# Editing a minibinder against ribonuclease T2

The target is a ribonuclease T2 from Dikarya, possibly one domain of the full protein: MRSTLLAAIAAAVTTVHASTLYDISNENHTCVLDPAYLSCSASANPDNVDTCCVETFGGLVLLTQFWNVYADKEIPKNTWTLHGLWPDFCNGSYTQYCDLDRQYDPVPSPNTTNGLPNGTVVPPYTGPNIGTFLEPFGKHDLLAWMEKYWLAQFGPNADFWGHEFSKHATCYSTFDVPCYGPEYVQHQEVVDFFETTIGYYKKYPTWEWLAKHSILPSNSTGYSRVELENALAAEHGAVPYVGCSGPRYNETEAGKSENSTDSGRTVLSEVWYYMHVYGRPQGQRYVPVDQTTRSGCTNATGGVWYYTPTATDDHYDL

The starting minibinder has 65 residues: MSEKEEFEERMSKFAEEKARLDPRDDFDFDELLKKYGLTPKEYEKVIADPELFHKFFMIYIGYFL

In silico complex, binder last:
């Protein structure tokens, strides 16, 4: 009887370890007992810390937001909406889909884990959408909030949440399933990631910050990249990535020739706030850091267009 | 297919491929336009009109990242 029980325990432990970023146990990880070292610091060395308690895989954390001008659903007024919370490597490079056992994205992008044709295939998810994982936890108010502020521009919001968790959250060491210990409840880390992400999002009222600096949505007035960067850096404490649609800006050639690929106009659509985190991202303690991604927004005077929202129905009927 | 419909198909395909390109990676924007038979002037016309911009690009911006 004892040998049969021990064999069953050993098999369960082996299965749990197959999906982690590091070789960690499913014992308790009581993070209050350890120093909450800053991610991307010399002390955040995966060989010397509990990687469930100090983020060491995706230590350059990005809170990302959209400016929505239209969608197939109601857009909240005067609001940049939530995109995600992303684990970059400390040098500004990234990876994706780090745990295919927790793949809930119905339309993976890219469709391989390294983005190359020869990479490991990311299989499309066909099960119940990720929003249904909140129900056993009684998080109905969380779900309602996410339906309002965590928008897919087109199609179901839950498909987008599945994308954000599967592509990005699986690349944090601190959201690995064994980190939750032997009392882990299925999808507990999904709820934890959503709540953690929203906690950061609420610290970044981008619309209000831009408005404070006299930067408002307009179809008749544009801005420069540096105006946007300076306004947001004054509030964040470091320079964010401001994301534009348009050619990569060439200041020398912008708008000077009808053959130029630089029109001097770029359209604002995203912001990414960069940070290092103390201990786990779940702890909500962070240090602002400068972006590692070159902005595609023009620095030409009046060249960045922060468009006003439009009616959504007209765009889908064309 | 009319000339308008052919242009809109090319612009839609360009926008979709561009939306999957991560700004943390480098890419050649001029070569991407050429791939879809688009000119800088055609692209500029679209981004200068908020309704055309929203028609082709806002659906795709960032949502694949």

The binder meets the site in three areas. Its loop at positions 22–25 lies against target Trp86, Asp88, Tyr94 and Trp272. Its second, third and fourth helices cover a surface including target Val69, Gly246, Val267 and Tyr307. Its C-terminal tail reaches target His83, His163 and His168.

All structures and outcomes here are computed predictions, with nothing measured in a lab. Each design is made from, and compared with, the best so far, called the parent. Edited residues always belong to the binder.

## 1. Tyr63→Phe

Tyr63, in the tail, rests against target Gln153 and Phe160. Without its hydroxyl the design ranks about the same, and the parent stays. Phenylalanine keeps both contacts, and its backbone hydrogen-bonds to target Gln153 and His163. The hydroxyl appears dispensable.

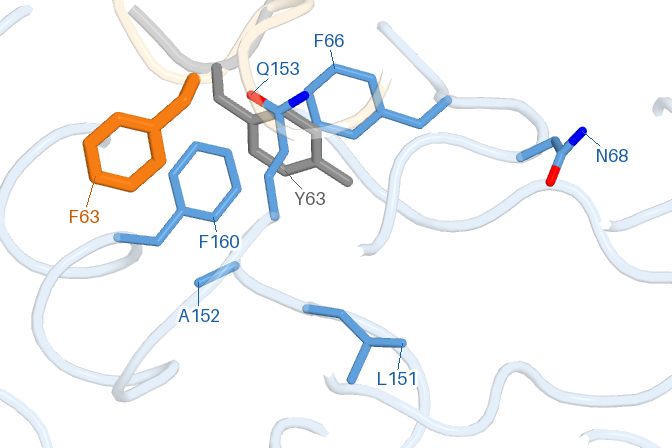
Tyr63→Phe, with the old side chain gray, the new one orange, and target residues including Gln153 and Phe160 blue. The close-ups each come from a single predicted structure, whose polar contacts are dashed; the text counts only contacts that most of the models share.

## 2. Arg24→Leu + Pro50→Ser

Loop residue Arg24 forms a salt bridge with target Asp88 and lies among Trp86, Tyr94, Trp272 and Thr293. Binder Pro50, in helix 4, touches target Asn219 and Tyr307.

The pair ranks far worse and is dropped. The binder can no longer be placed reliably. Leucine cannot pair with a carboxylate, which is a plausible cause, but the proline edit may also contribute.

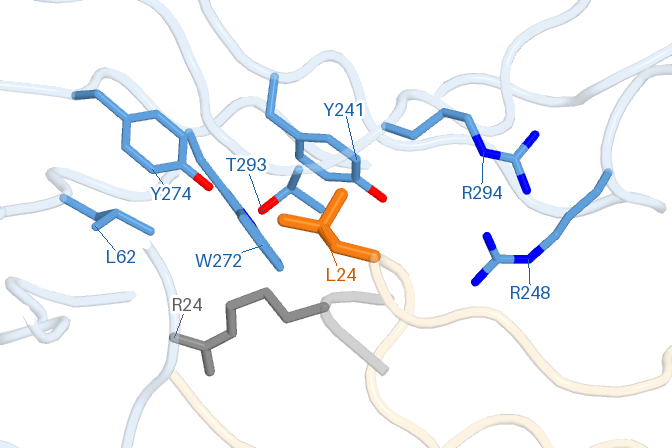
Arg24→Leu, laid onto the parent's pose, near target Tyr241, Trp272 and Thr293.

## 3. Lys18→Glu

Lys18, in helix 1, only grazes target Ser245 and Gly246. With the charge reversed, the design ranks better and becomes the parent. Glu18 makes no consistent contact with the target, so the contacts do not explain the gain.

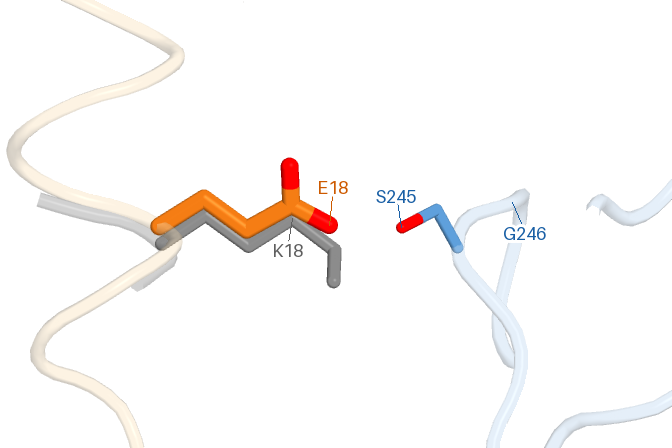
Lys18→Glu beside target Ser245 and Gly246.

## 4. Arg24→Trp

This edit changes only the arginine that pairs with target Asp88 amid Trp86, Tyr94 and Trp272. The result ranks far worse, with no dependable pose, and is discarded. Arginine probably suits this pocket because its flat, positive tip can both meet a carboxylate and lie against aromatic rings. Tryptophan is flat too, but bulkier and uncharged.

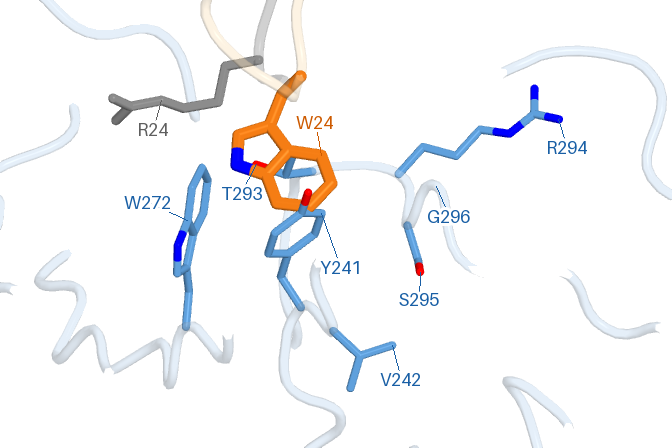
Arg24→Trp, superimposed on the parent's pose, near target Tyr241, Trp272 and Thr293.

## 5. Asp25→Ile

In the same loop, Asp25 touches target Tyr94 and hydrogen-bonds to it. Isoleucine ranks far worse, so aspartate stays. The new side chain cannot form that bond and finds no lasting target contact, suggesting that this position needs a polar partner for the tyrosine.

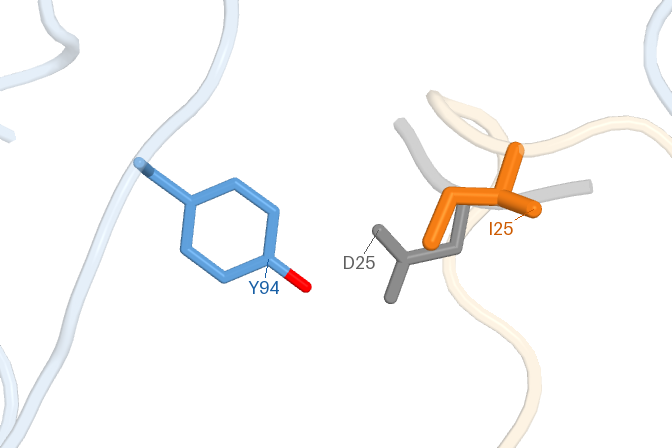
Asp25→Ile next to target Tyr94.

## 6. Leu65→His

The binder's last residue, Leu65, sits against target Trp86, while its backbone hydrogen-bonds to target Lys167 and His168. This design ranks far worse and is set aside.

Histidine keeps the Trp86 and His168 contacts but loses the Lys167 bond. Binder Pro50, His54 and Met58 also lose contacts, so a polar ring here may disturb how helix 4 sits.

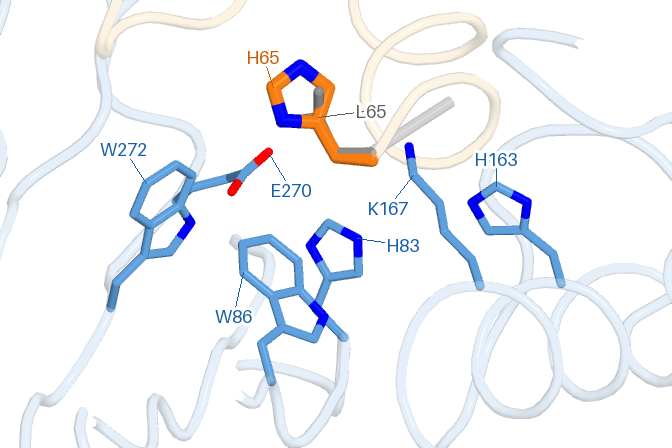
Leu65→His among target His83, Trp86, His163 and Lys167.

## 7. Arg24→Ala + Met58→Phe

Arg24 holds the salt bridge to target Asp88, and binder Met58, in helix 4, contacts target Asn68 and Val69. Together the edits rank far worse, and neither is kept. No trustworthy pose emerges. Losing arginine is a likely cause, given design 4, though the phenylalanine's effect cannot be separated.

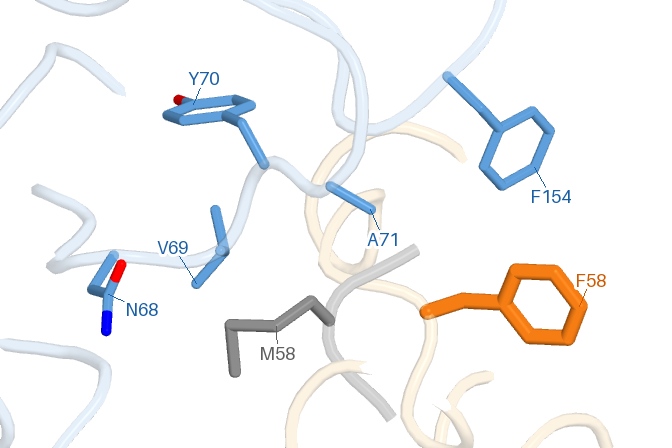
Met58→Phe, laid onto the parent's pose, near target Asn68, Val69 and Tyr70.

## 8. Leu65→Met

The terminal leucine on target Trp86 becomes a longer, unbranched hydrophobic residue. The design ranks worse, and leucine remains.

Met65 reaches target His83, Trp86 and Trp272, but binder Tyr63 loses its packing against target Gln153, Phe154 and Phe160. Methionine costs less than histidine did, suggesting that hydrophobic character helps and that leucine's shape also matters.

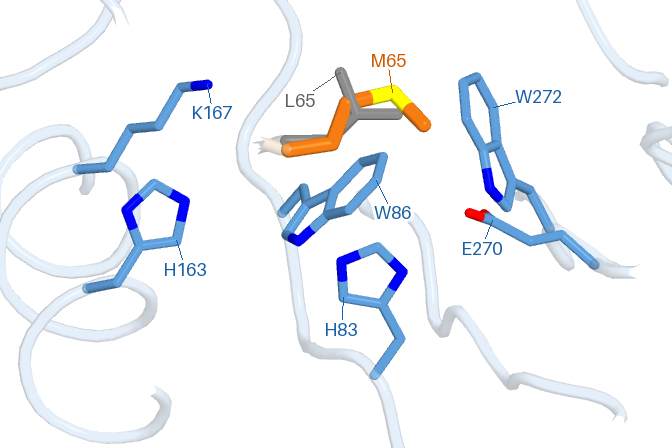
Leu65→Met among target His83, Trp86 and Trp272.

## 9. Phe27→Tyr + Phe53→Tyr

Loop residue Phe27 has no regular target partner, while Phe53, in helix 4, lies on target Ser245 and Val267. The ranking is essentially unchanged, and the parent stands.

Tyr53 adds a hydrogen bond to Ser245, and Tyr27 brushes target Arg248. Binder Pro50 and Tyr63 lose some packing, which may offset the new bond.

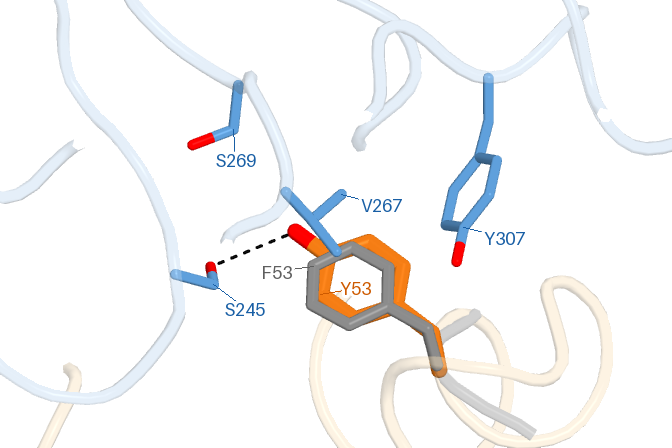
Phe53→Tyr near target Ser245, Val267 and Tyr307.

## 10. Phe53→Tyr + His54→Tyr

The edit at Phe53, over target Ser245 and Val267, now comes with one at its helix neighbour His54, which touches target Thr310. This combination ranks better, and both edits carry forward.

Tyr53 hydrogen-bonds to target Ser245 and contacts Val267 and Tyr307. Binder Tyr54 lies against target Val69 and Tyr307, and the backbone of binder Met58 gains a bond to target Asn68. Broader aromatic packing may be the benefit. Design 9 hints that Tyr53 is insufficient, but neither edit is tested alone.

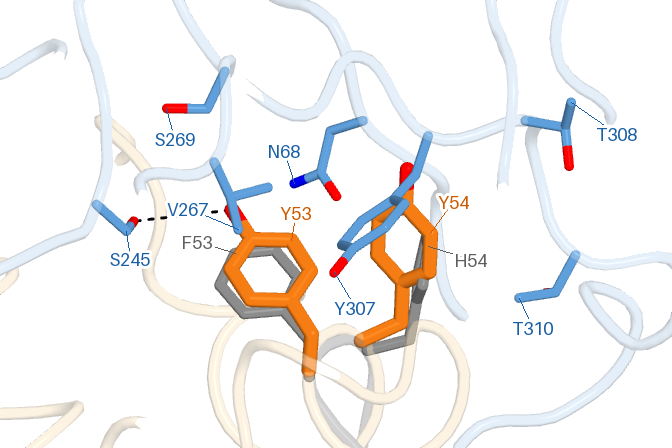
Phe53→Tyr + His54→Tyr near target Asn68, Ser245, Val267 and Tyr307.

## 11. Phe29→Trp + Ile47→Trp

Phe29, in helix 2, covers target Gly246 and Pro247. Ile47, in binder helix 3, touches target Arg265 and Val267, with a backbone bond to Tyr307. Enlarging both gives a design that ranks far worse and is dropped. Its placement is uncertain, and one or both tryptophans may be too large to fit.

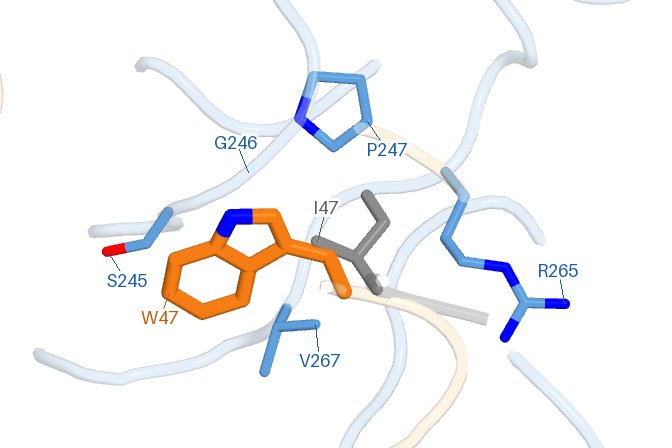
Ile47→Trp near target Pro247, Arg265 and Val267.

## 12. Glu18→Lys

Glu18, which skims target Ser245 and Gly246 in this parent, returns to lysine. The reversal ranks far worse, so glutamate stays.

Lysine skims the same residues, and binder Tyr63 loses contact with target Phe160. The direction agrees with design 3, but local contacts again offer no explanation. Longer-range electrostatics or an effect on the binder's own fold is possible.

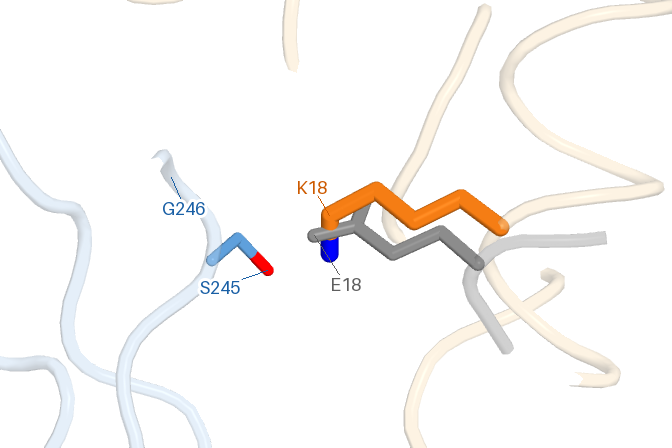
Glu18→Lys beside target Ser245 and Gly246.

## 13. Glu44→Asp + Tyr63→Met

Glu44, in helix 3, hydrogen-bonds to target Ser263. In the tail, Tyr63 contacts target Ala152, Gln153 and Phe160. The design ranks better and takes over as parent.

The shorter Asp44 keeps the bond and also packs against Ser263, whereas Met63 touches the target only lightly. Binder Pro40, Ala48 and Ile61 gain contacts with target Thr261, Tyr307 and Asn68, respectively. Helix 3 and the tail may settle more closely, though neither edit can be credited alone.

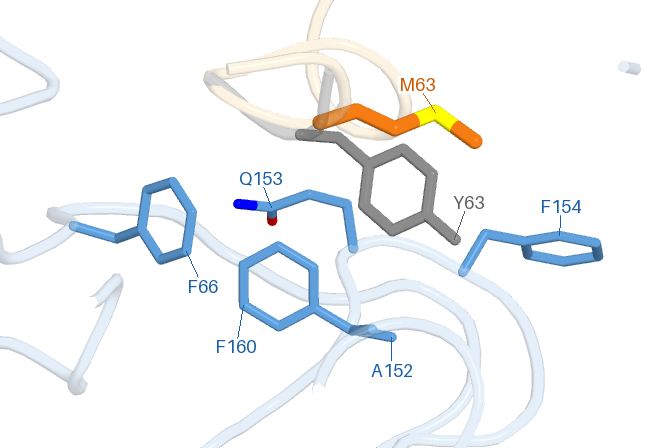
Tyr63→Met near target Gln153, Phe154 and Phe160.

## 14. Asp22→Tyr + Phe29→Leu

Loop residue Asp22 touches target Tyr94, and binder Phe29 covers target Gly246 and Pro247. The pair ranks far worse and is not retained.

Tyr22 hydrogen-bonds to target Tyr241 and the backbones of Cys244 and Gly296, while binder Leu29 merely grazes target Arg248. Binder Arg24 loses its packing with target Trp86 and Thr293, and binder Asp25 loses its Tyr94 bond. The new bonds apparently cannot make up for the contacts lost.

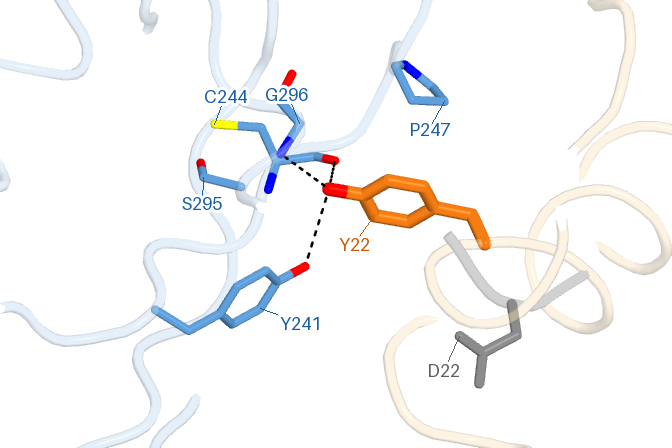
Asp22→Tyr, with the old binder laid onto the new pose, near target Tyr241, Cys244 and Gly296.

## 15. Ala48→Gly + Leu65→Phe

Ala48, in helix 3, touches target Arg265 and bonds through its backbone to Tyr307. Binder Leu65 lies on target Trp86 and Trp272, with backbone bonds to His163 and His168. The result ranks far worse, leaving the parent in place.

Gly48 hardly reaches its partners, and Phe65 loses Trp272 and His168. Glycine may loosen the helix, the ring may misplace the tail, or both.

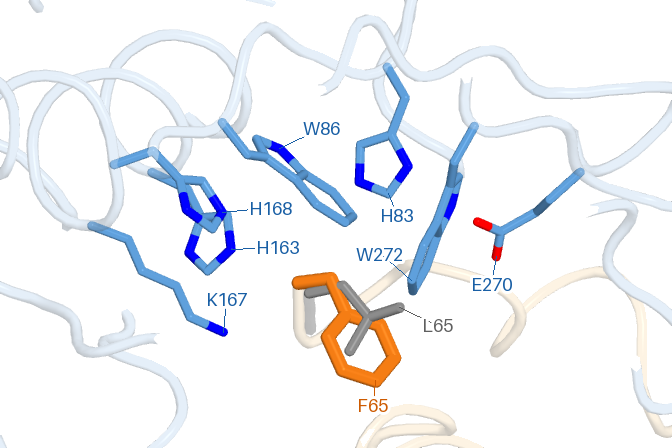
Leu65→Phe among target Trp86, His163, His168 and Trp272.

## The final design

Design 13 is the best overall: MSEKEEFEERMSKFAEEEARLDPRDDFDFDELLKKYGLTPKEYDKVIADPELYYKFFMIYIGMFL

It carries Lys18→Glu + Glu44→Asp + Phe53→Tyr + His54→Tyr + Tyr63→Met. It ranks far better than the start, and its interface is predicted with confidence.

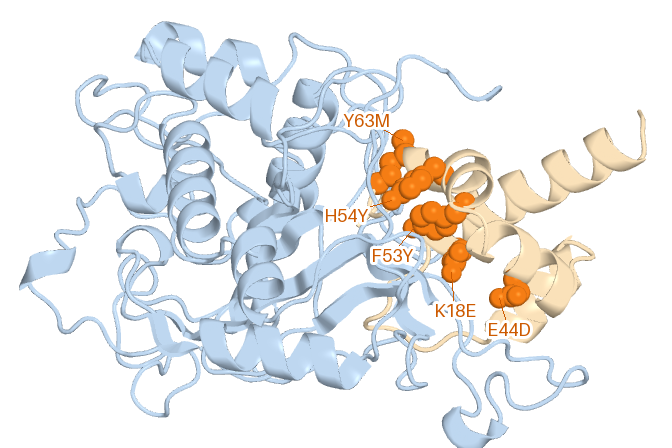
The final complex, with the target pale blue, the binder pale orange, and side chains that differ from the start as orange spheres.

## What this target wants from a binder

In the binder's loop, the predictions favor Arg24, paired with target Asp88 among aromatic rings, and Asp25, hydrogen-bonded to target Tyr94. At the tail they favor a branched, aliphatic Leu65 on target Trp86 and Trp272, with its backbone reaching the target histidines. Position 63 is more tolerant, accepting phenylalanine or, alongside Asp44, methionine.

On the helices, the predictions favor tyrosines at 53 and 54 together, packed around target Tyr307. They also prefer glutamate to lysine at 18, despite minimal contact. Binder Phe29, Ile47 and Ala48 supply hydrophobic packing and seem worth keeping, although each is changed only in a paired edit.

The predictions argue against replacing Arg24, making position 25 hydrophobic, putting a ring or methionine at 65, or placing tryptophans at both 29 and 47. They also give no reason to pursue new hydrogen bonds at the expense of the loop's existing contacts.